Side-chain replacements in a minibinder against a viral ribonuclease H

The starting design was a 67-residue minibinder that laid its second strand along a strand of a viral ribonuclease H, with its first helix against the target's C-terminal end. All structures and binding effects described here were computed, and none was measured.

Target sequence: MYNIFTDGACRGNPGAASWAFVVYNSSGDEVGHKSGIDGLSTNNAMELEAILSALCHVATNADKYKSVGGVTIHTDSAFCVNVVTQWMDGWQANGWTKKSPGPIKNLEVIKKIHKYWHICGNTVGNVQLAKVAGHSGVRGNERADELCNIALDTMK

Starting binder sequence: RRRRRLTRTARNEAELRAVLREAYELARRYAPDGSADDFKAVVDFRDGGGTEVVIDILVPDDVELDQ

Modelled complex:
Amino acid sequence: MYNIFTDGACRGNPGAASWAFVVYNSSGDEVGHKSGIDGLSTNNAMELEAILSALCHVATNADKYKSVGGVTIHTDSAFCVNVVTQWMDGWQANGWTKKSPGPIKNLEVIKKIHKYWHICGNTVGNVQLAKVAGHSGVRGNERADELCNIALDTMK
Amino acid sequence: RRRRRLTRTARNEAELRAVLREAYELARRYAPDGSADDFKAVVDFRDGGGTEVVIDILVPDDVELDQ
């Protein structure tokens, strides 16, 4: 089973922003990573973008992830866990609307997450999203945070 | 203004930082307010091929960019 750690970072909210994910194989070795930069975004948007990018990577490599028994994607964002595990299926079934007033923020990214979440579930089978405590000393979470900070440093 | 995409490669962290900083300053140069708000980049670490950097910036319609 592989583990992917995701993170998003933002200097200000909104502000200069970044996202990253890092991939660990079953032995705990880092085997890949990817990051992105946005000149103006929000923390929640970057956390979502990191998860979307990880899901796209898993979908592109579905045969591999299935052959290794699946993948757990880790985030320190309770917001992202709520979107993926509790809210987005209901929003999709209701025409992408919510009961409270106003539009769903980050809807474009969330639609893509919904698509790739279900593609990954159908093609890999064992795909999980787990909450990790922010700044908890977990190696993969610290590595994703480091990648975000490296990306943000290019905008100083 | 229109979105323009540039693709670069970097062999190490120093080249990566240089590529990103140059693109960031270019985005600021063409922004009406001098900000980098429209700057976006994706850094993709590839086996055996170095790091690929895809950059998206907004520039005036009549501006030509070097590759």
């Amino acid at each position: 089973m592989y583990n992917i750690f995701t993170d998003g970072a933002c200097r200000g909210n909104p502000g200069a922003a970044s996202w990253a994910f890092v991939v660990y194989n079953s032995s705990g070795d880092e085997v890949g990573h990817k990051s992105g930069i946005d000149g103006l975004s929000t923390n929640n948007a970057m956390e979502l973008e990191a998860i979307l990018s990880a899901l796209c990577h898993v979908a592109t490599n579905a045969d591999k992830y299935k052959s290794v028994g699946g993948v757990t994607i880790h985030t320190d964002s309770a917001f992202c866990v709520n979107v993926v595990t509790q809210w987005m299926d209901g929003w999709q079934a209701n025409g992408w609307t919510k009961k409270s007033p106003g539009p769903i923020k980050n809807l474009e990214v969330i639609k893509k997450i919904h698509k790739y979440w279900h593609i990954c579930g159908n093609t890999v089978g064992n795909v999980q999203l787990a909450k990790v405590a922010g700044h908890s000393g977990v190696r993969g979470n610290e590595r994703a945070d480091e990648l975000c900070n490296i990306a943000l440093d290019t905008m100083k | 203004r229109r979105r323009r995409r540039l693709t670069r490669t970097a062999r190490n962290e120093a080249e990566l930082r240089a590529v990103l900083r140059e693109a960031y300053e270019l985005a600021r140069r063409y922004a009406p307010d001098g900000s980098a708000d429209d700057f976006k980049a994706v850094v993709d670490f590839r086996d055996g091929g170095g790091t690929e950097v895809v950059i998206d910036i907004l520039v005036p319609d009549d501006v030509e960019l070097d590759q």

Binder Asp37, Phe39, Ala41 and Val43 formed backbone hydrogen bonds with target Leu40, Gly39, Ile37 and Ser35, respectively. Binder Lys40 made a salt bridge with target Asp38, while Val42, Asp44 and Phe45 lay against the surface formed by target Trp19, His33 and Lys34. From the binder's helix, Leu20, Arg21 and Tyr24 reached target Ile37 and Thr154 to Lys156. Each variant carried replacements in the binder and was compared with the parent, the best design up to that point.

The first variant, p.Tyr24Leu + p.Asp37Ser, increased predicted affinity. Leu24 still rested on target Met155, as suits a nonpolar side chain, but lacked the tyrosine's hydrogen bond to that residue's backbone; binder Arg28 now supplied one. Ser37 stayed against target Leu40 without the former backbone bond. Binder Arg21 lost its bond to target Lys156, and binder Ala41 its packing on target Ile37. These mixed changes did not clearly explain the gain. Both replacements were carried forward.

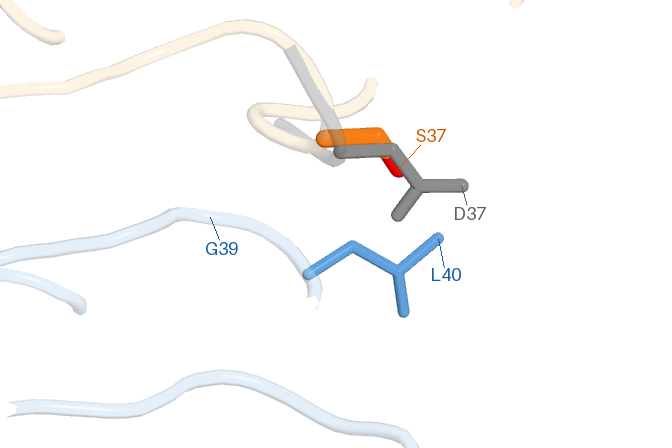
The p.Asp37Ser site beside target Gly39 and Leu40, with the old side chain gray, the new one orange and target residues blue. Throughout, dashed lines are the polar contacts of just the one model drawn; the text follows the consensus of the predictions, so the two can differ.

With p.Arg21Lys + p.Phe39His, predicted affinity fell sharply, and no reliable binding arrangement emerged. Arg21 had no lasting target contact in the parent, whereas Phe39 lay against target Ile37 and Met155. The smaller, more polar histidine may have suited that hydrophobic patch poorly, although its effect was not isolated.

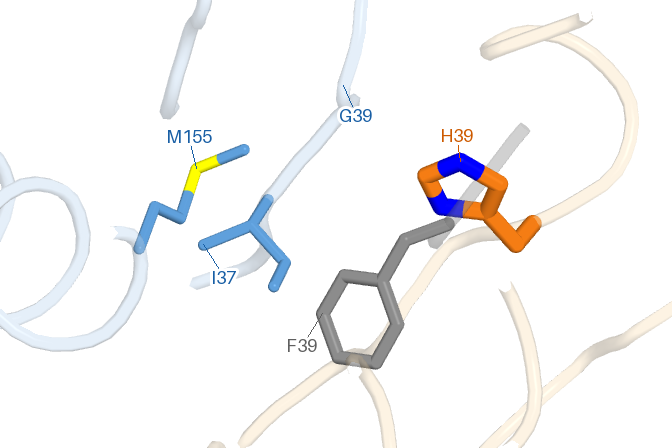
The p.Phe39His site with target Ile37, Gly39 and Met155.

The pair p.Arg28Lys + p.Ala36Met also caused a large decrease in predicted affinity. Lys28 kept the positive charge but not the hydrogen bond to the backbone of target Met155. Met36 settled against target Gly39, which alanine had only grazed. Either the missing bond or the added bulk could have been responsible.

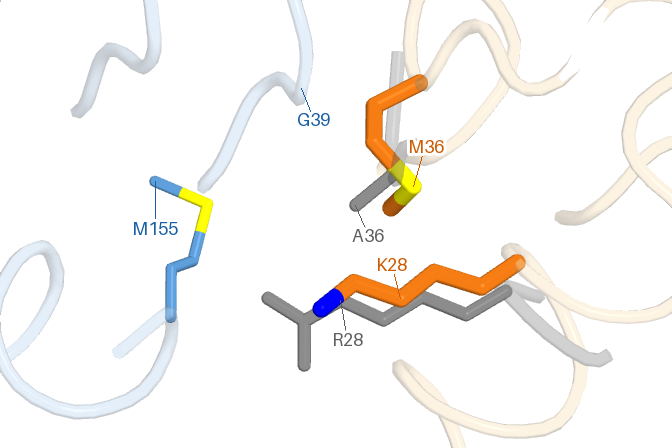
The p.Ala36Met and p.Arg28Lys sites with target Gly39 and Met155.

For p.Ser37Gly + p.Val43Ser, predicted affinity dropped steeply and the binder's placement became uncertain. Ser37 had contacted target Leu40, and Val43 had bonded through its backbone to target Ser35. Glycine adds flexibility and serine favors strands less than valine does, so the pairing segment may have loosened.

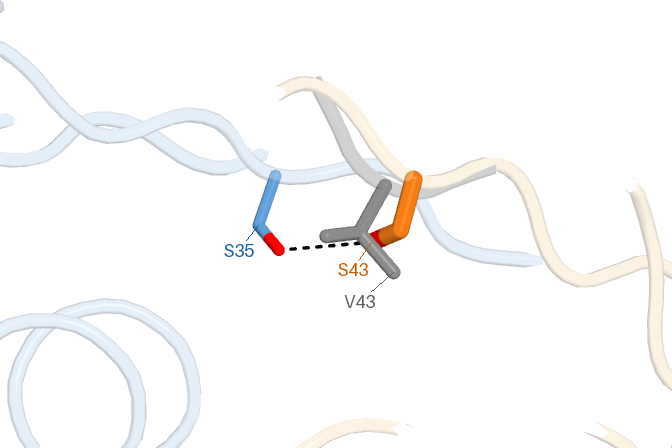
The p.Val43Ser site with target Ser35.

On its own, p.Phe39Asp greatly decreased predicted affinity, leaving no dependable model of the complex. It put a short, charged side chain where an aromatic ring had covered target Ile37 and Met155. Lost hydrophobic packing and the cost of burying a carboxylate were plausible causes.

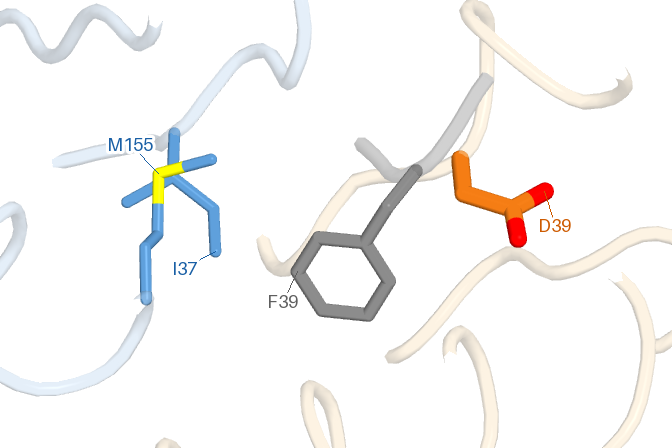
The p.Phe39Asp site with target Ile37 and Met155.

Predicted affinity was much lower with p.Ala41Ser + p.Asp44Glu. Ser41 retained the backbone bond to target Ile37, and Glu44 lay against target Lys34 as aspartate had. The contacts therefore did not explain the loss.

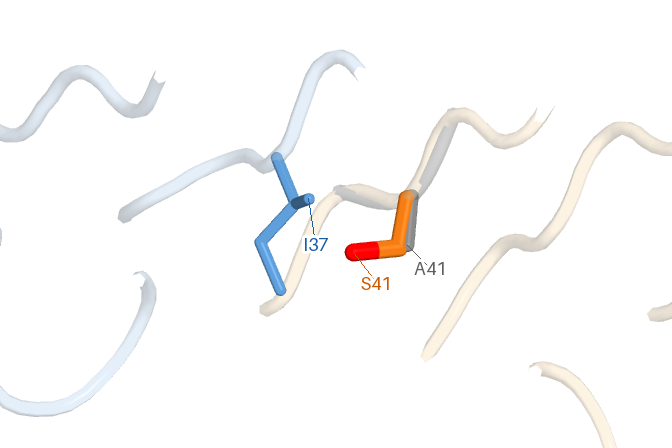
The p.Ala41Ser site with target Ile37.

Combining p.Leu24Gln + p.Ser37Val reduced predicted affinity greatly, and the binder could not be placed reliably. Glutamine brought a polar amide to the position that had touched target Met155, while valine brought a branched side chain into the loop beside target Leu40. Either might have fitted poorly.

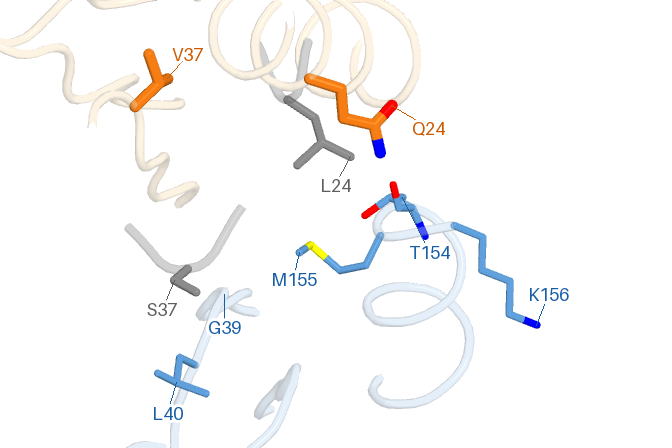
The p.Leu24Gln + p.Ser37Val variant laid onto the parent's pose, near target Gly39, Leu40, Thr154, Met155 and Lys156.

The single replacement p.Ala41Asn produced a large drop in predicted affinity, with no well-defined complex. Ala41 had been bonded through its backbone to target Ile37. Where strands meet this closely, a larger, polar side chain may have been hard to accommodate.

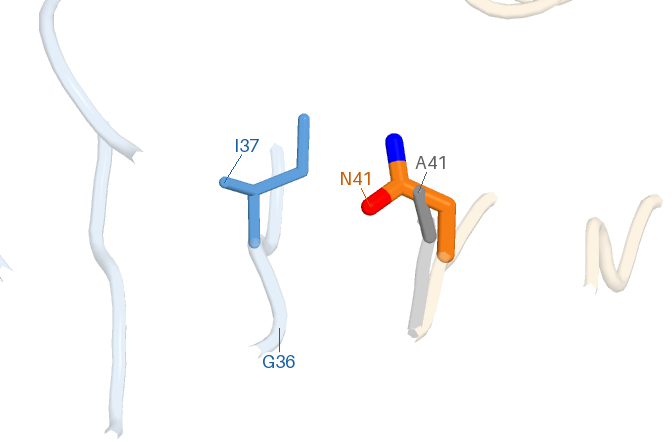
The p.Ala41Asn site with target Gly36 and Ile37.

A steep decrease in predicted affinity followed p.Arg28Ser + p.Phe45Asp, and the binding arrangement was unresolved. In the parent, Arg28 bonded to target Met155, and Phe45 both leaned on target His33 and shared a backbone bond with it. Serine was probably too short for the first role, and aspartate offered no ring for the second.

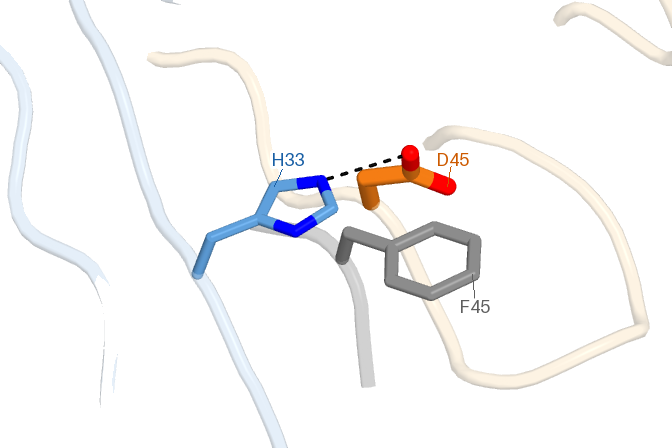
The p.Phe45Asp site with target His33.

With p.Leu58Ala, predicted affinity increased. This position lay in the binder's third strand, and neither leucine nor alanine made sustained contact with the target. An indirect effect on the binder's fold was possible, but the contacts gave no explanation. This variant became the parent.

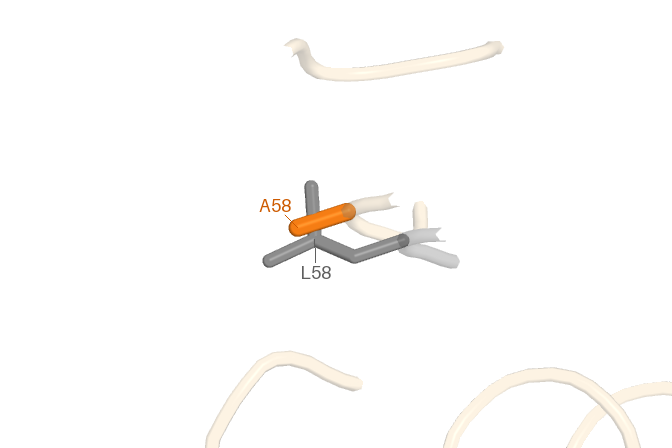
The p.Leu58Ala site, with no target residue close enough to be drawn.

The variant p.Lys40Val + p.Phe45Leu lowered predicted affinity sharply and gave no trustworthy bound structure. Valine could not reproduce the salt bridge from Lys40 to target Asp38, and leucine lacked the flat ring that had met target His33. The two effects could not be separated.

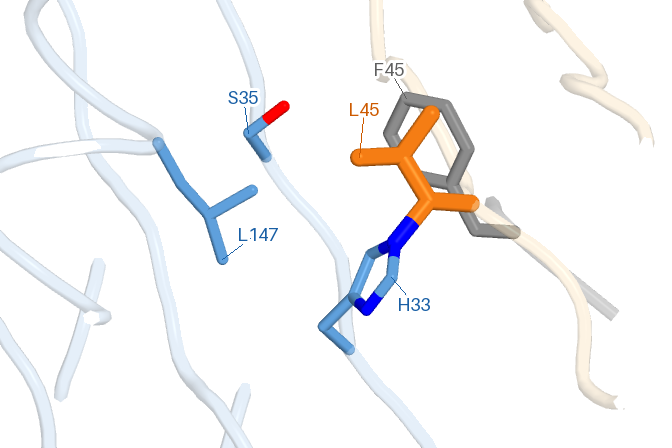
The p.Phe45Leu site with target His33, Ser35 and Leu147.

Predicted affinity decreased greatly for p.Leu20Tyr + p.Ala36Gly, again without a reliable placement. Leu20 had nestled against target Ile37 and Thr154, where tyrosine may have been too bulky. Ala36 had only brushed target Gly39 and Met155, but glycine could have made its loop more mobile.

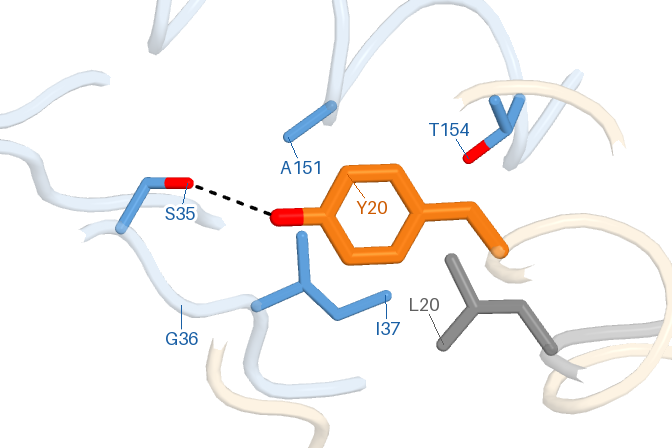
The p.Leu20Tyr site with target Ser35, Gly36, Ile37, Ala151 and Thr154.

Introducing p.Phe39Tyr + p.Phe45Tyr raised predicted affinity. Tyr39 preserved the packing on target Ile37 and Met155 and the backbone bond to target Gly39, while Tyr45 preserved both kinds of contact with target His33. Binder Ala41 regained its packing on target Ile37. The retained rings may have allowed a closer fit, though neither hydroxyl showed a new bond to the target. Both tyrosines entered the parent.

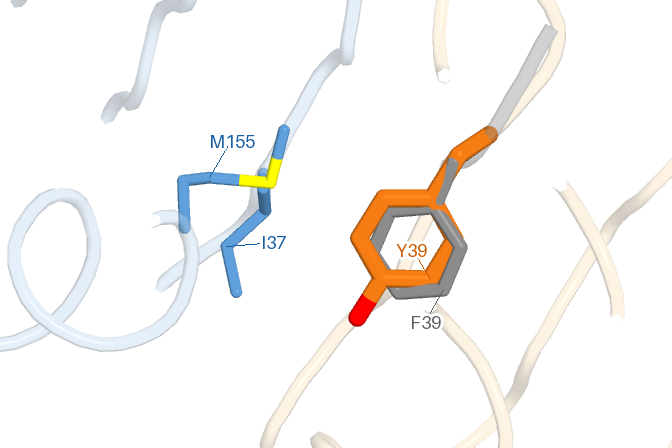
The p.Phe39Tyr site with target Ile37 and Met155.

With p.Ala41Gly + p.Val42Leu, predicted affinity fell heavily and the complex became uncertain. Glycine removed the methyl group beside target Ile37, and leucine changed the shape that had fitted against target Trp19 and Lys34. Both also favor strands less than the residues they replaced, which might have disturbed the pairing.

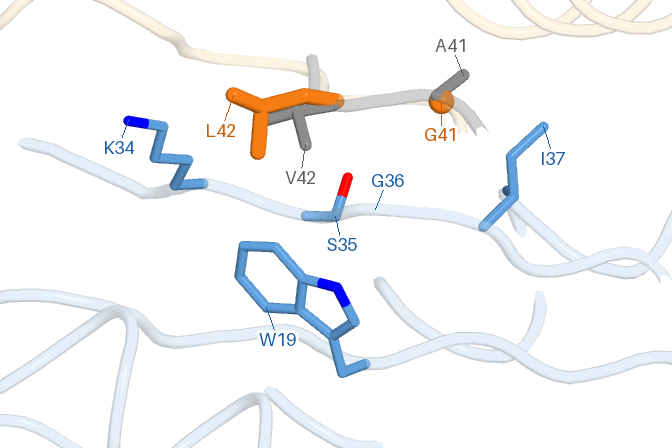
The p.Val42Leu and p.Ala41Gly sites with target Trp19 and Lys34 to Ile37.

Tested in this newer parent, p.Ala41Asn again caused a large decrease in predicted affinity, with no credible binding arrangement. Alanine here both packed against target Ile37 and bonded to its backbone. The repeated result supported the inference that a small, nonpolar side chain suited the site.

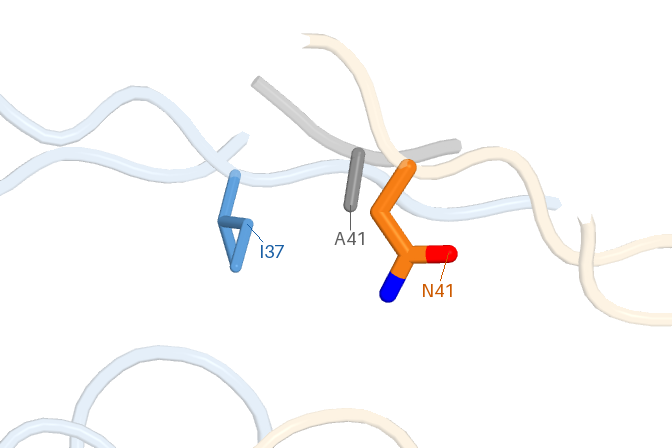
The p.Ala41Asn site beside target Ile37.

The combination p.Arg28Ile + p.Tyr45Phe strongly decreased predicted affinity. Phe45 kept the same contacts with target His33, while Ile28 lost what had become only a light touch on target Met155. Because phenylalanine had served in earlier parents, suspicion fell on position 28, but such a small contact change hardly explained the loss.

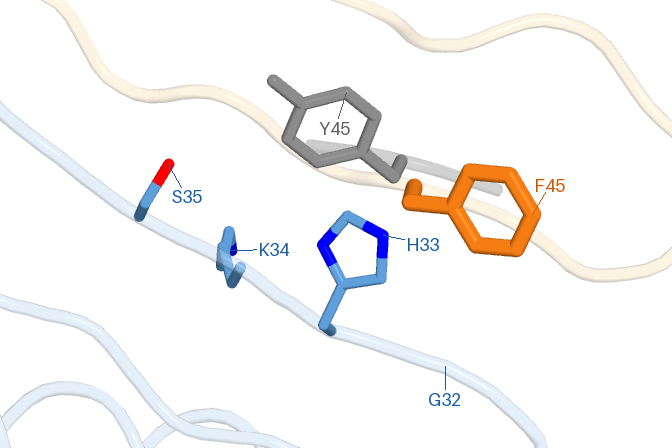
The p.Tyr45Phe site with target Gly32 to Ser35.

Predicted affinity was essentially unchanged by p.Ser37Asp + p.Tyr45His. Asp37 lay against target Leu40 as serine had, and His45 maintained the packing and backbone bond with target His33. Both positions appeared to allow some variation, although opposing effects might have cancelled. The parent was retained.

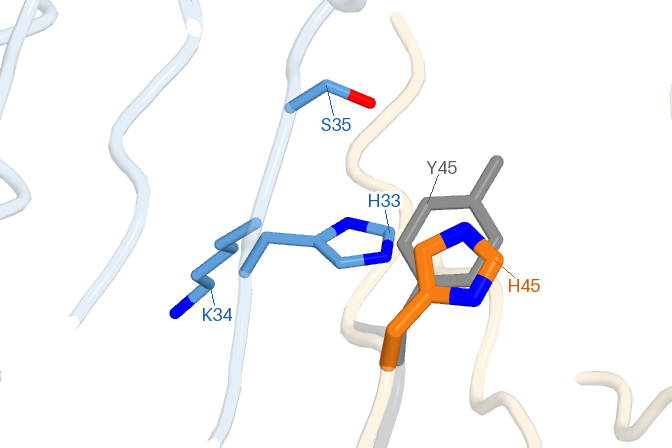
The p.Tyr45His site with target His33, Lys34 and Ser35.

The best design overall carried p.Tyr24Leu + p.Asp37Ser + p.Phe39Tyr + p.Phe45Tyr + p.Leu58Ala. Its predicted affinity was far higher than that of the starting design, and its interface was modelled with confidence.

Final binder sequence: RRRRRLTRTARNEAELRAVLREALELARRYAPDGSASDYKAVVDYRDGGGTEVVIDIAVPDDVELDQ

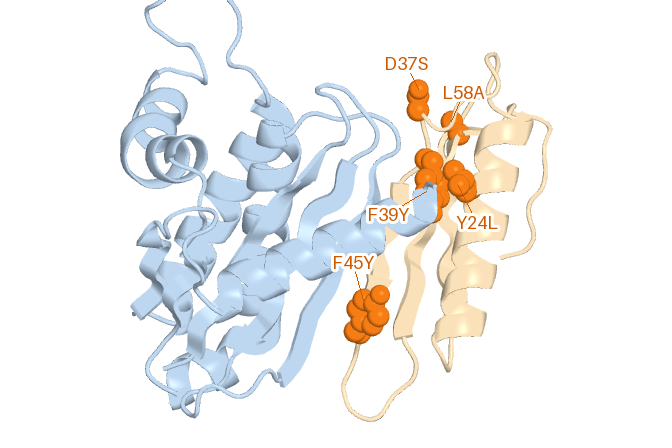
The whole final complex, with the target pale blue, the binder pale orange and side chains differing from the start as orange spheres.

The predictions favored a binder that paired with the target's backbone at Gly39, Ile37, Ser35 and His33, through binder positions 39, 41, 43 and 45. The clearest side-chain preferences were a large aromatic ring at 39, over target Ile37 and Met155, and a small alanine at 41. Aspartate at 39 and asparagine at 41 were each strongly disfavored alone.

Other preferences rested on paired replacements and were less certain. They included leucines at binder positions 20 and 24 against target Ile37, Thr154 and Met155, valines at 42 and 43, serine or aspartate at 37, and an aromatic ring at 45 against target His33. The predictions also favored keeping binder Arg28, Lys40 and Asp44, near target Met155, Asp38 and Lys34, respectively, and alanine over leucine at 58, away from the interface. They weighed against glycine in or just before the pairing strand, extra bulk at 20 or 36, and charge on the target's hydrophobic patch.